The antibody fragment in this story covered a patch of helix and loop on a SelB C-terminal domain-containing protein from Parvimonas. It was a mostly polar surface, where a phenylalanine and a leucine offered a hydrophobic foothold among aspartates, arginines, serines and asparagines.

The target sequence was: MIQILKIFNTFNSNKFLIINFEDFNLDMNIEHFKELILYLISNKEVIKLDSGYMLRENYDLAVNIIKDFIIKNGSISVSDARDLLNSNRKSTMELLEFLDKEKITLRKDNERILVK

The starting heavy-chain and light-chain variable domains were: VH: QVQLTESGPGLVAPSQSLSITCTVSGFSLSDVEVHWVRQPPGKGLEWLVVIWVNDKKYYNSALKSRLSISKDNSKSQVFLKMNSLQTDDTAMYYCARDGPGSYWGQGTTLTVSS VL: DIELTQSPATLSVTPGDSVSLSCRASQSVGNRLHWYQQKSHESPRLLIKYVFIRESGIPSRFSGSGSGTDFTLSINSVETEDFGMYFCQQRHSNVSTFGGGTKLEIK

Here is the predicted structure of the unmutated complex.
């Protein structure tokens, strides 16, 4: 119970960042963490990305922010998304690449557009 | 903590070249863009140049022929050079970063006078 | 390059007044329009990014509105620390530009 609260608090402190086991500073080994995080993923509370995890609701909010910006401006750059999400370049690029794989966005030169 | 610090020659004669260094700490030049902006005494801000993370560069169109920018990621430094200085190049020169939390240096004054 | 025209050049007010500062672009900049404050002898400080988004630590009395070519920075109930220069900046073009500025001064 205390450890699961710490997981959610850490996600909320790092809202749009992609974070991993070391960022949670938990009193458990990585094998227990993997079992717990798989449970949260199966319950659709957490989403796994290439280098780590995001809270599902924060991922959904980030996607909406990105989509709304593209609708209004035609396209989005990595720098736009980083600044809108108050994130870093690594997490932002990984998120955009994930959206490309999910057929939400399409890369066009140094920017992304929506896949309609 | 994020910090940017400009250092330059202070006083330069007309027709000479300006070289100013922006030294950064608390972040990596691999993560954010850096801009140069100047402000003549008592006047507004004039954007000069940006260097992107991928080393792409974009210059103020009126000054492009006299400006160059480069960086050294391992030294955490961005370099501005301006050729053929004239007295109306007298200004405060700032470096500033893009990204989460916009940060500006305190600026360094350049005076172009004989 | 995209020209930004700020008006008025000077705005004289009493603390407690509410004010609006205008920035007009020579062509559409979408939502890539930002507002800065500069107090005497200080570096500029970002207030509002992407027209509407307050930077961290910026009081809620500051707000932005507009789109395309016409943008407004609003300050509800001006405080004494708000006096200074205000600049808009576009980053729609790869070549960025600033407006000429609006001076907010005590009446």
């Amino acid at each position: 119970m205390i450890q699961i609260l710490k997981i959610f608090n850490t996600f909320n402190s790092n809202k749009f960042l992609i974070i991993n086991f070391e960022d949670f500073n938990l009193d458990m080994n990585i094998e227990h963490f993997k079992e717990l995080i798989l449970y949260l993923i199966s319950n659709k509370e957490v989403i796994k990305l290439d280098s780590g995890y995001m809270l599902r609701e924060n991922y959904d909010l980030a996607v909406n922010i990105i989509k709304d910006f593209i609708i209004k401006n035609g396209s989005i750059s990595v720098s736009d998304a980083r600044d809108l999400l108050n994130s870093n370049r690594k997490s932002t690029m990984e998120l955009l690449e994930f959206l490309d794989k999910e057929k939400i966005t399409l890369r066009k030169d140094n920017e992304r557009i929506l896949v309609k | 903590q994020v910090q940017l610090t400009e250092s330059g020659p202070g006083l330069v004669a007309p027709s000479q070249s300006l070289s100013i260094t922006c030294t950064v700490s608390g972040f990596s030049l691999s993560d954010v863009e850096v801009h140069w902006v100047r402000q003549p005494p008592g006047k507004g801000l004039e954007w000069l140049v940006v260097i992107w993370v991928n080393d792409k560069k974009y210059y103020n169109s009126a000054l492009k022929s006299r400006l160059s920018i480069s960086k050294d990621n391992s030294k955490s430094q961005v370099f501005l050079k301006m050729n053929s200085l004239q007295t109306d190049d007298t200004a405060m020169y700032y470096c500033a970063r893009d990204g989460p939390g916009s940060y500006w240096g305190q600026g360094t004054t350049l005076t172009v006078s004989s | 390059d995209i020209e930004l025209t700020q008006s008025p050049a000077t705005l004289s007010v009493t603390p407690g007044d509410s004010v609006s500062l205008s920035c007009r672009a020579s062509q559409s900049v979408g939502n890539r329009l930002h507002w800065y404050q500069q107090k005497s002898h200080e570096s500029p400080r970002l207030l509002i990014k992407y027209v509407f988004i307050r930077e961290s630590g910026i009081p809620s009395r500051f707000s932005g509105s507009g789109s395309g070519t016409d943008f407004t920075l609003s300050i509800n109930s001006v405080e004494t620390e708000d006096f200074g220069m205000y600049f808009c900046q576009q980053r729609h073009s790869n070549v960025s530009t600033f407006g000429g500025g609006t001076k907010l001064e005590i009446k």

Residues are numbered sequentially along each chain, not by an antibody scheme. All structures and effects on binding were computed rather than measured, so they may be mistaken.

In the starting model, light-chain Y50 lay against target F69, D80, D83 and L84 and hydrogen-bonded to D80. Light-chain R32 and R91 formed salt bridges with target D80 and D83, respectively. Heavy-chain E33 paired with target R82, heavy-chain P100 rested on target R82 and N86, and heavy-chain W52 and V53 met target S79 and R89, respectively. Each variant was built on, and compared with, the best design so far, called the template.

Light-chain N31->T, in CDR-L1, was predicted to be beneficial. The asparagine had made a backbone hydrogen bond to target N73. Threonine kept that bond and added another to the same residue, which plausibly explained the gain: its hydroxyl sits close to the backbone and can pair with an amide. Elsewhere, heavy-chain W52 settled against target N110, while light-chain Y50 eased away from target D83. This variant became the template.

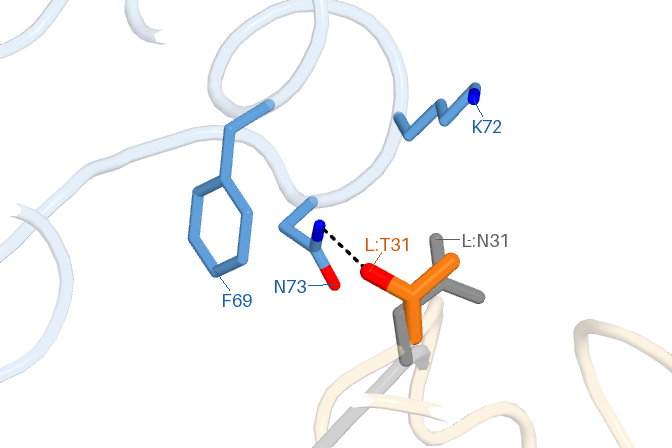
Light-chain N31->T beside target F69, K72 and N73, with the old side chain in gray, the new one in orange and target residues in blue. Throughout, dashed lines are the polar contacts of just the one model drawn; only those that persist from model to model count as bonds in the text.

Light-chain Y50->R, in CDR-L2, ranked far worse. Tyrosine had covered target F69, D80 and L84 while hydrogen-bonding to D80. The arginine variant could not be placed reliably, so there were no new contacts to interpret, although losing the ring and its hydroxyl was a likely cost.

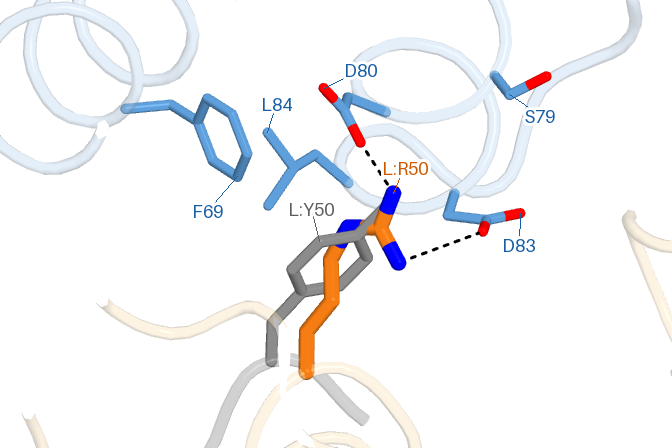
Light-chain Y50->R with target F69, S79, D80, D83 and L84.

Light-chain Y50->N gave a much poorer predicted binder. The short amide only grazed target F69 and L84, and the hydrogen bond to target D80 was gone. Asparagine seemed too small and polar to stand in for the ring, and new packing between light-chain T31 and target K72 did not compensate.

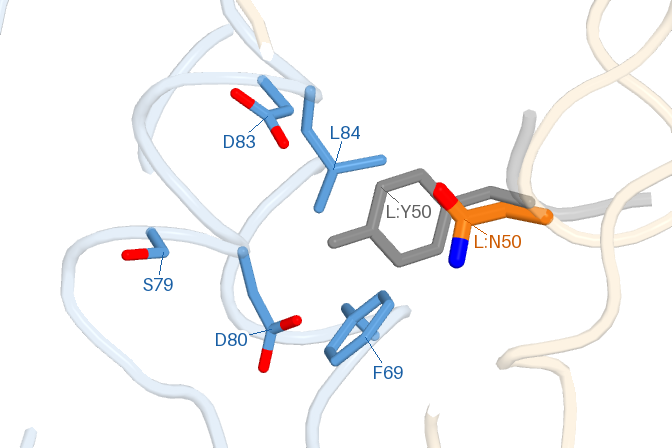
Light-chain Y50->N among target F69, S79, D80, D83 and L84.

Light-chain Y50->K was predicted to destabilize the complex severely. Lysine packed against target F69 and formed salt bridges with target D80 and D83, and neighboring light-chain K49 also paired with D83. However, the contact with target L84 disappeared, as did the bridge between heavy-chain E33 and target R82. Charged groups pay a price for leaving water, and the new pairs may not have covered both that price and the loss of the ring.

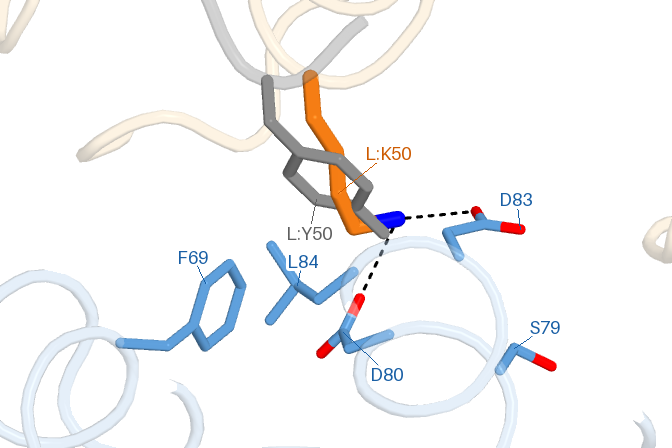
Target F69, S79, D80, D83 and L84 around light-chain Y50->K.

Heavy-chain D31->E, in CDR-H1, was predicted to be neutral. A backbone hydrogen bond to target R82 gave way to glancing contact with target R82 and R89. The longer acid formed no salt bridge with either arginine, and the template kept its aspartate.

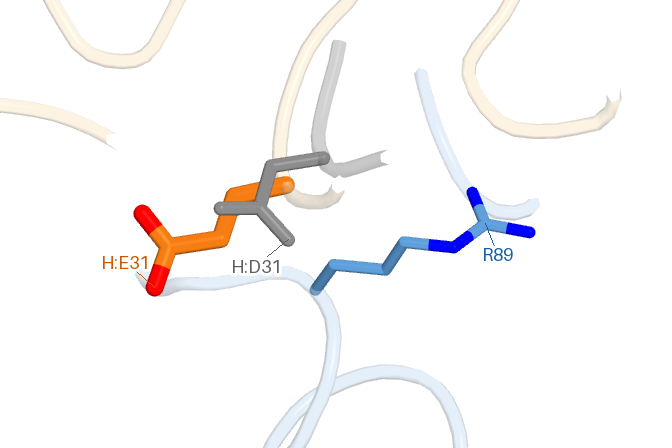
Heavy-chain D31->E near target R89.

Heavy-chain G99->E, in CDR-H3, was computed to be unfavorable. Glycine had brushed target R82 and D83, and glutamate made similarly faint contact with target S79 and D83. Around it, target R82 lost its contacts with heavy-chain E33 and P100, while heavy-chain D31 and E33 engaged target R89. Adding a side chain, and a negative one near an aspartate, may have unsettled the fit around R82.

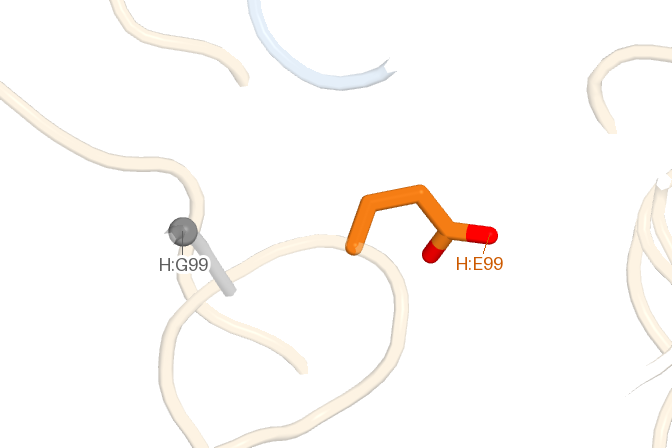
Heavy-chain G99->E, with the old binder laid onto the new pose and no target residue close enough to draw.

With light-chain V29->Q, in CDR-L1, the ranking stayed about level. Both side chains only skimmed target N73, so the amide found no real partner. Salt bridges appeared elsewhere, from heavy-chain E33 to target R89 and from heavy-chain D98 to target R82, but they brought no net benefit and the valine stayed.

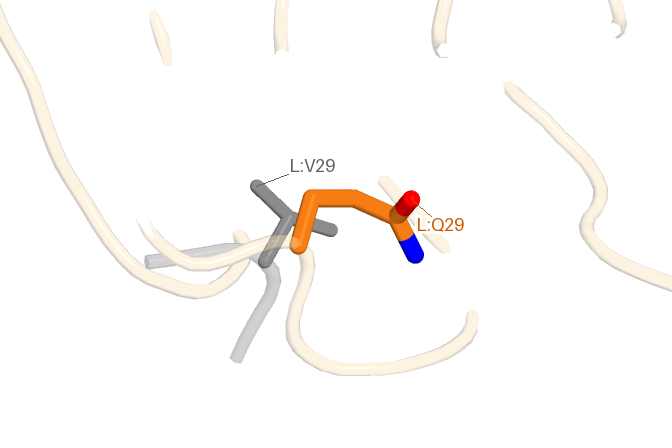
Light-chain V29->Q, with no target residue near enough to show.

Heavy-chain W52->E, in CDR-H2, was predicted to stabilize the complex. Tryptophan had leaned on target N110, whereas glutamate had no consistent contact with the target, so the contacts did not explain the improvement. Shedding a bulky ring or adding negative charge in the neighborhood of the target's arginines could have helped, but both ideas were conjecture. The mutation joined light-chain N31->T in the template.

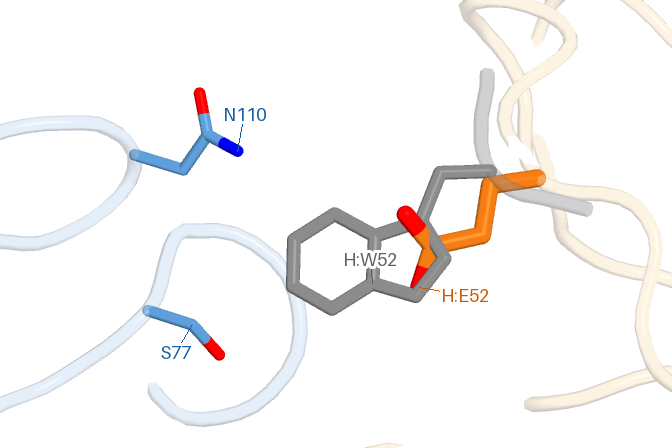
Heavy-chain W52->E alongside target S77 and N110.

Light-chain R32->Q, in CDR-L1, ranked about the same as this new template. Arginine had touched target F69, hydrogen-bonded to the backbone of target S75 and formed salt bridges with target D80 and E111. Glutamine retained the F69 contact and hydrogen-bonded to D80. Several heavy-chain contacts shifted too, with heavy-chain D98 pairing with target R82 and heavy-chain P100 leaving it. The arginine's bridges were apparently replaceable, but the mutation offered no advantage and was not kept.

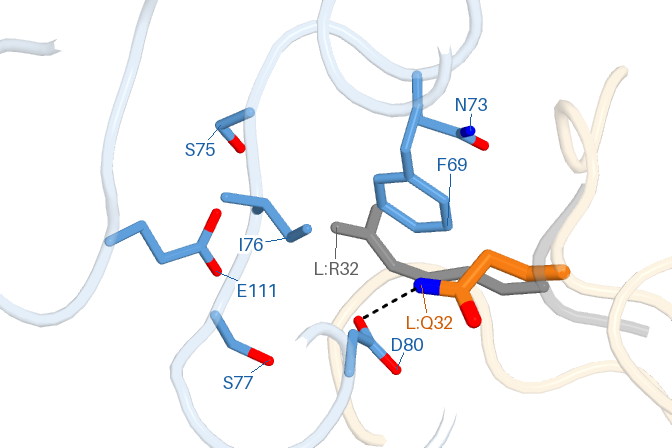
Light-chain R32->Q amid target residues including F69, S75, D80 and E111.

Light-chain Y50->W was predicted to be strongly deleterious. Tryptophan met the same target residues as tyrosine, F69, D80 and L84, but made no hydrogen bond to D80. An aromatic ring alone was therefore not enough. The missing bond probably mattered, and the larger ring may also have fitted awkwardly.

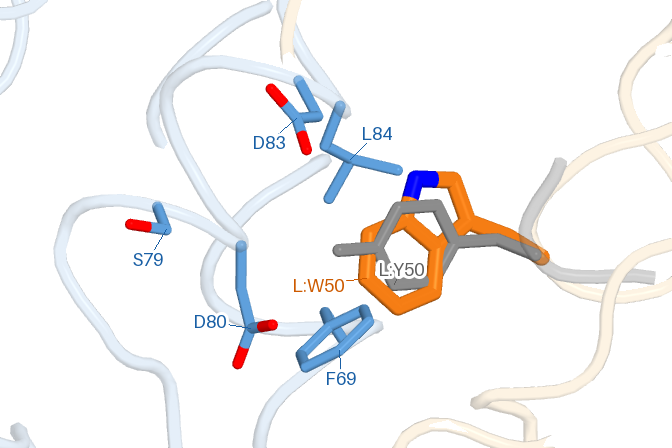
Light-chain Y50->W facing target F69, S79, D80, D83 and L84.

A poorer predicted binder came from light-chain Y50->I. Isoleucine preserved the packing against target F69 and L84 and reached target D83, but gave up both the contact and the hydrogen bond with target D80. Heavy-chain P100 also lost touch with target N86. A hydrophobic side chain appeared to do only part of the tyrosine's job.

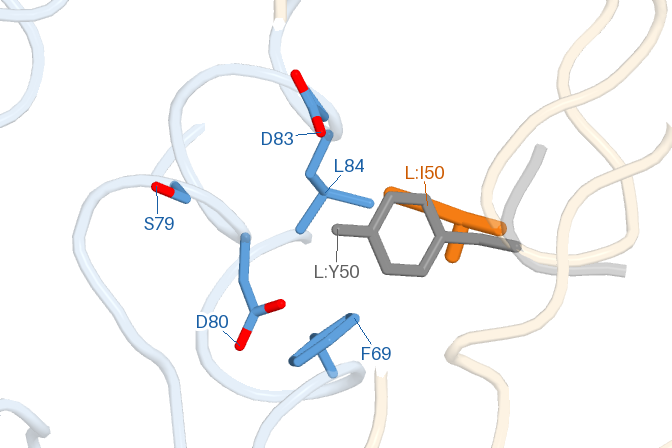
Light-chain Y50->I next to target F69, S79, D80, D83 and L84.

Light-chain T31->W ranked worse. Tryptophan maintained the packing against target K72 and the backbone hydrogen bond to target N73. It even added contact with target F69, while light-chain S67 gained a hydrogen bond to K72. What it lacked was threonine's second bond to N73, just as the original asparagine had, which suggested that this bond was worth more than extra bulk.

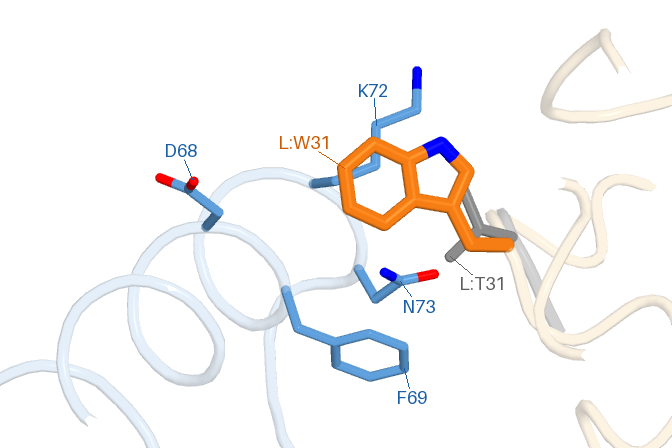
Light-chain T31->W with target D68, F69, K72 and N73.

The computed effect of heavy-chain E33->D, in CDR-H1, was negligible. Glutamate had hydrogen-bonded to target S79 and formed a salt bridge with target R82. Aspartate, one carbon shorter, made neither interaction and merely brushed S79, while light-chain Y50 regained contact with target D83. The lost bonds seemed to contribute little overall, and the template was unchanged.

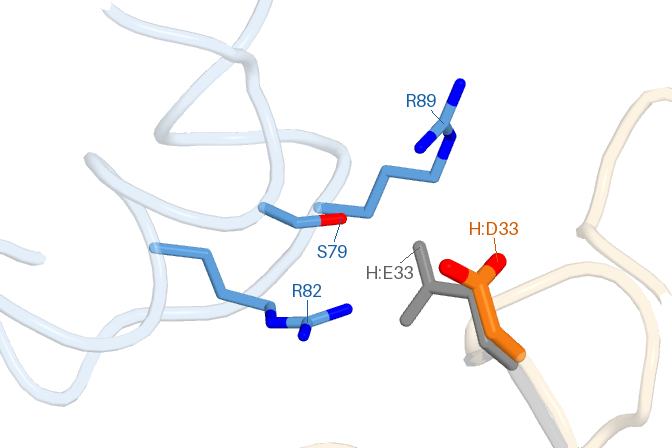
Heavy-chain E33->D beside target S79, R82 and R89.

Heavy-chain S30->T, also in CDR-H1, was predicted to be neutral. Serine and threonine each made only marginal contact with target R89. At this edge of the interface the extra methyl group presumably had little to press against, and serine was retained.

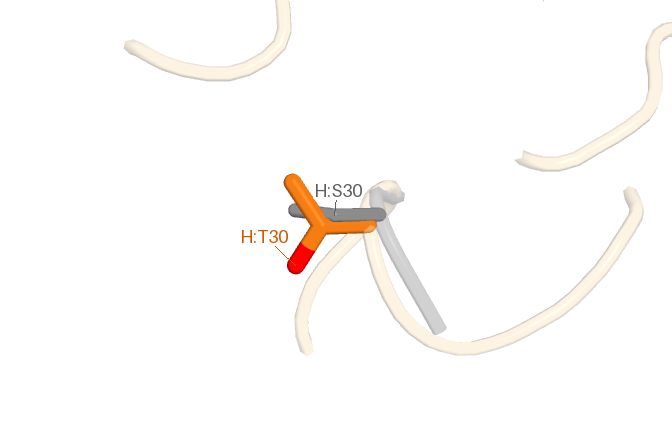
Heavy-chain S30->T, with no target residue close enough to appear.

Heavy-chain E33->N left the ranking essentially unchanged. Asparagine only grazed target S79, losing the hydrogen bond there and the salt bridge to target R82. Heavy-chain D98 picked up R82 and might have compensated, although the aspartate variant had been tolerated without that help. Neither glutamate's length nor its charge looked essential, but the mutation was not adopted.

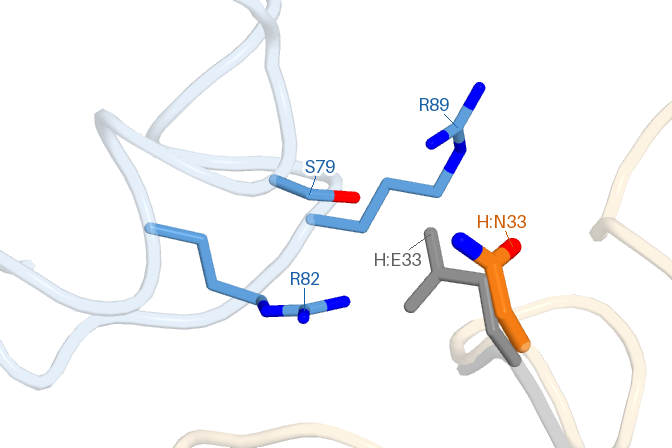
Target S79, R82 and R89 around heavy-chain E33->N.

Light-chain Y50->M was computed to be unfavorable. Methionine lay against target F69 and D80 but lost the contact with target L84 and the hydrogen bond to D80. Like isoleucine, it cost less than the charged, small polar or bulkier replacements, perhaps because a medium-sized hydrophobic chain could partly imitate the ring. Tyrosine remained in place.

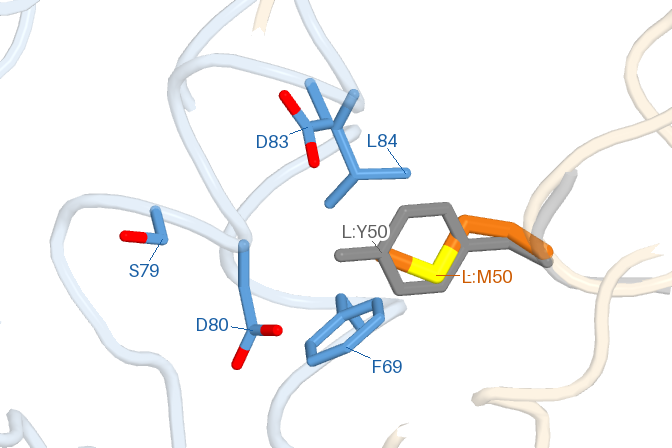
Light-chain Y50->M with target F69, S79, D80, D83 and L84.

The best design overall was light-chain N31->T / heavy-chain W52->E. It was a far better predicted binder than the starting antibody, and its interface was modelled with confidence.

Its sequences were: VH: QVQLTESGPGLVAPSQSLSITCTVSGFSLSDVEVHWVRQPPGKGLEWLVVIEVNDKKYYNSALKSRLSISKDNSKSQVFLKMNSLQTDDTAMYYCARDGPGSYWGQGTTLTVSS VL: DIELTQSPATLSVTPGDSVSLSCRASQSVGTRLHWYQQKSHESPRLLIKYVFIRESGIPSRFSGSGSGTDFTLSINSVETEDFGMYFCQQRHSNVSTFGGGTKLEIK

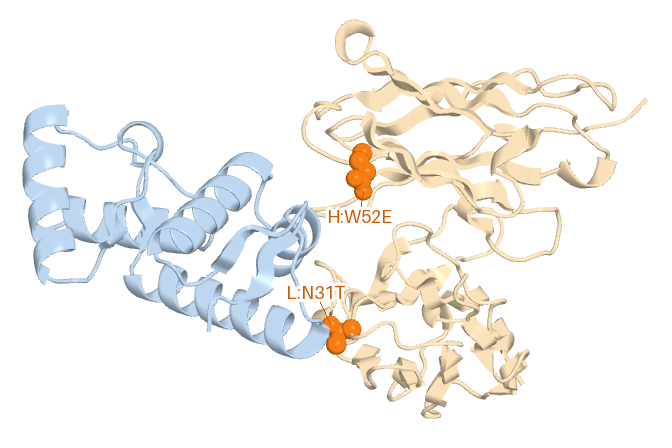
The whole final complex, with the target in pale blue, the binder in pale orange and the side chains that differ from the start as orange spheres.

Above all, the predictions favored tyrosine at light-chain position 50, where one side chain covered target F69 and L84 and hydrogen-bonded to target D80. Every replacement tried ranked worse, with arginine, lysine, asparagine and tryptophan costing the most. At light-chain position 31 they favored threonine, a small hydroxyl-bearing residue able to bond twice with target N73. At heavy-chain position 52 they preferred glutamate to tryptophan, although no direct contact accounted for it.

The rest of the final interface included heavy-chain G99 and P100 against target R82, heavy-chain V53 against target R89, and light-chain framework residue K49 bonded to target N86 and the backbone of target D83. Of these, only the glycine was tested, and it was preferred to glutamate. Light-chain position 32 and heavy-chain position 33 accepted shorter polar side chains despite losing their salt bridges, and mutations at the rim made little difference.

The changes to avoid, by these predictions, were replacing the light-chain tyrosine, putting a large ring at light-chain position 31 and placing an acid at heavy-chain position 99. Extra salt bridges were no guarantee of progress. On this highly charged surface, a well-fitted ring and well-placed hydrogen bonds appeared to count for more.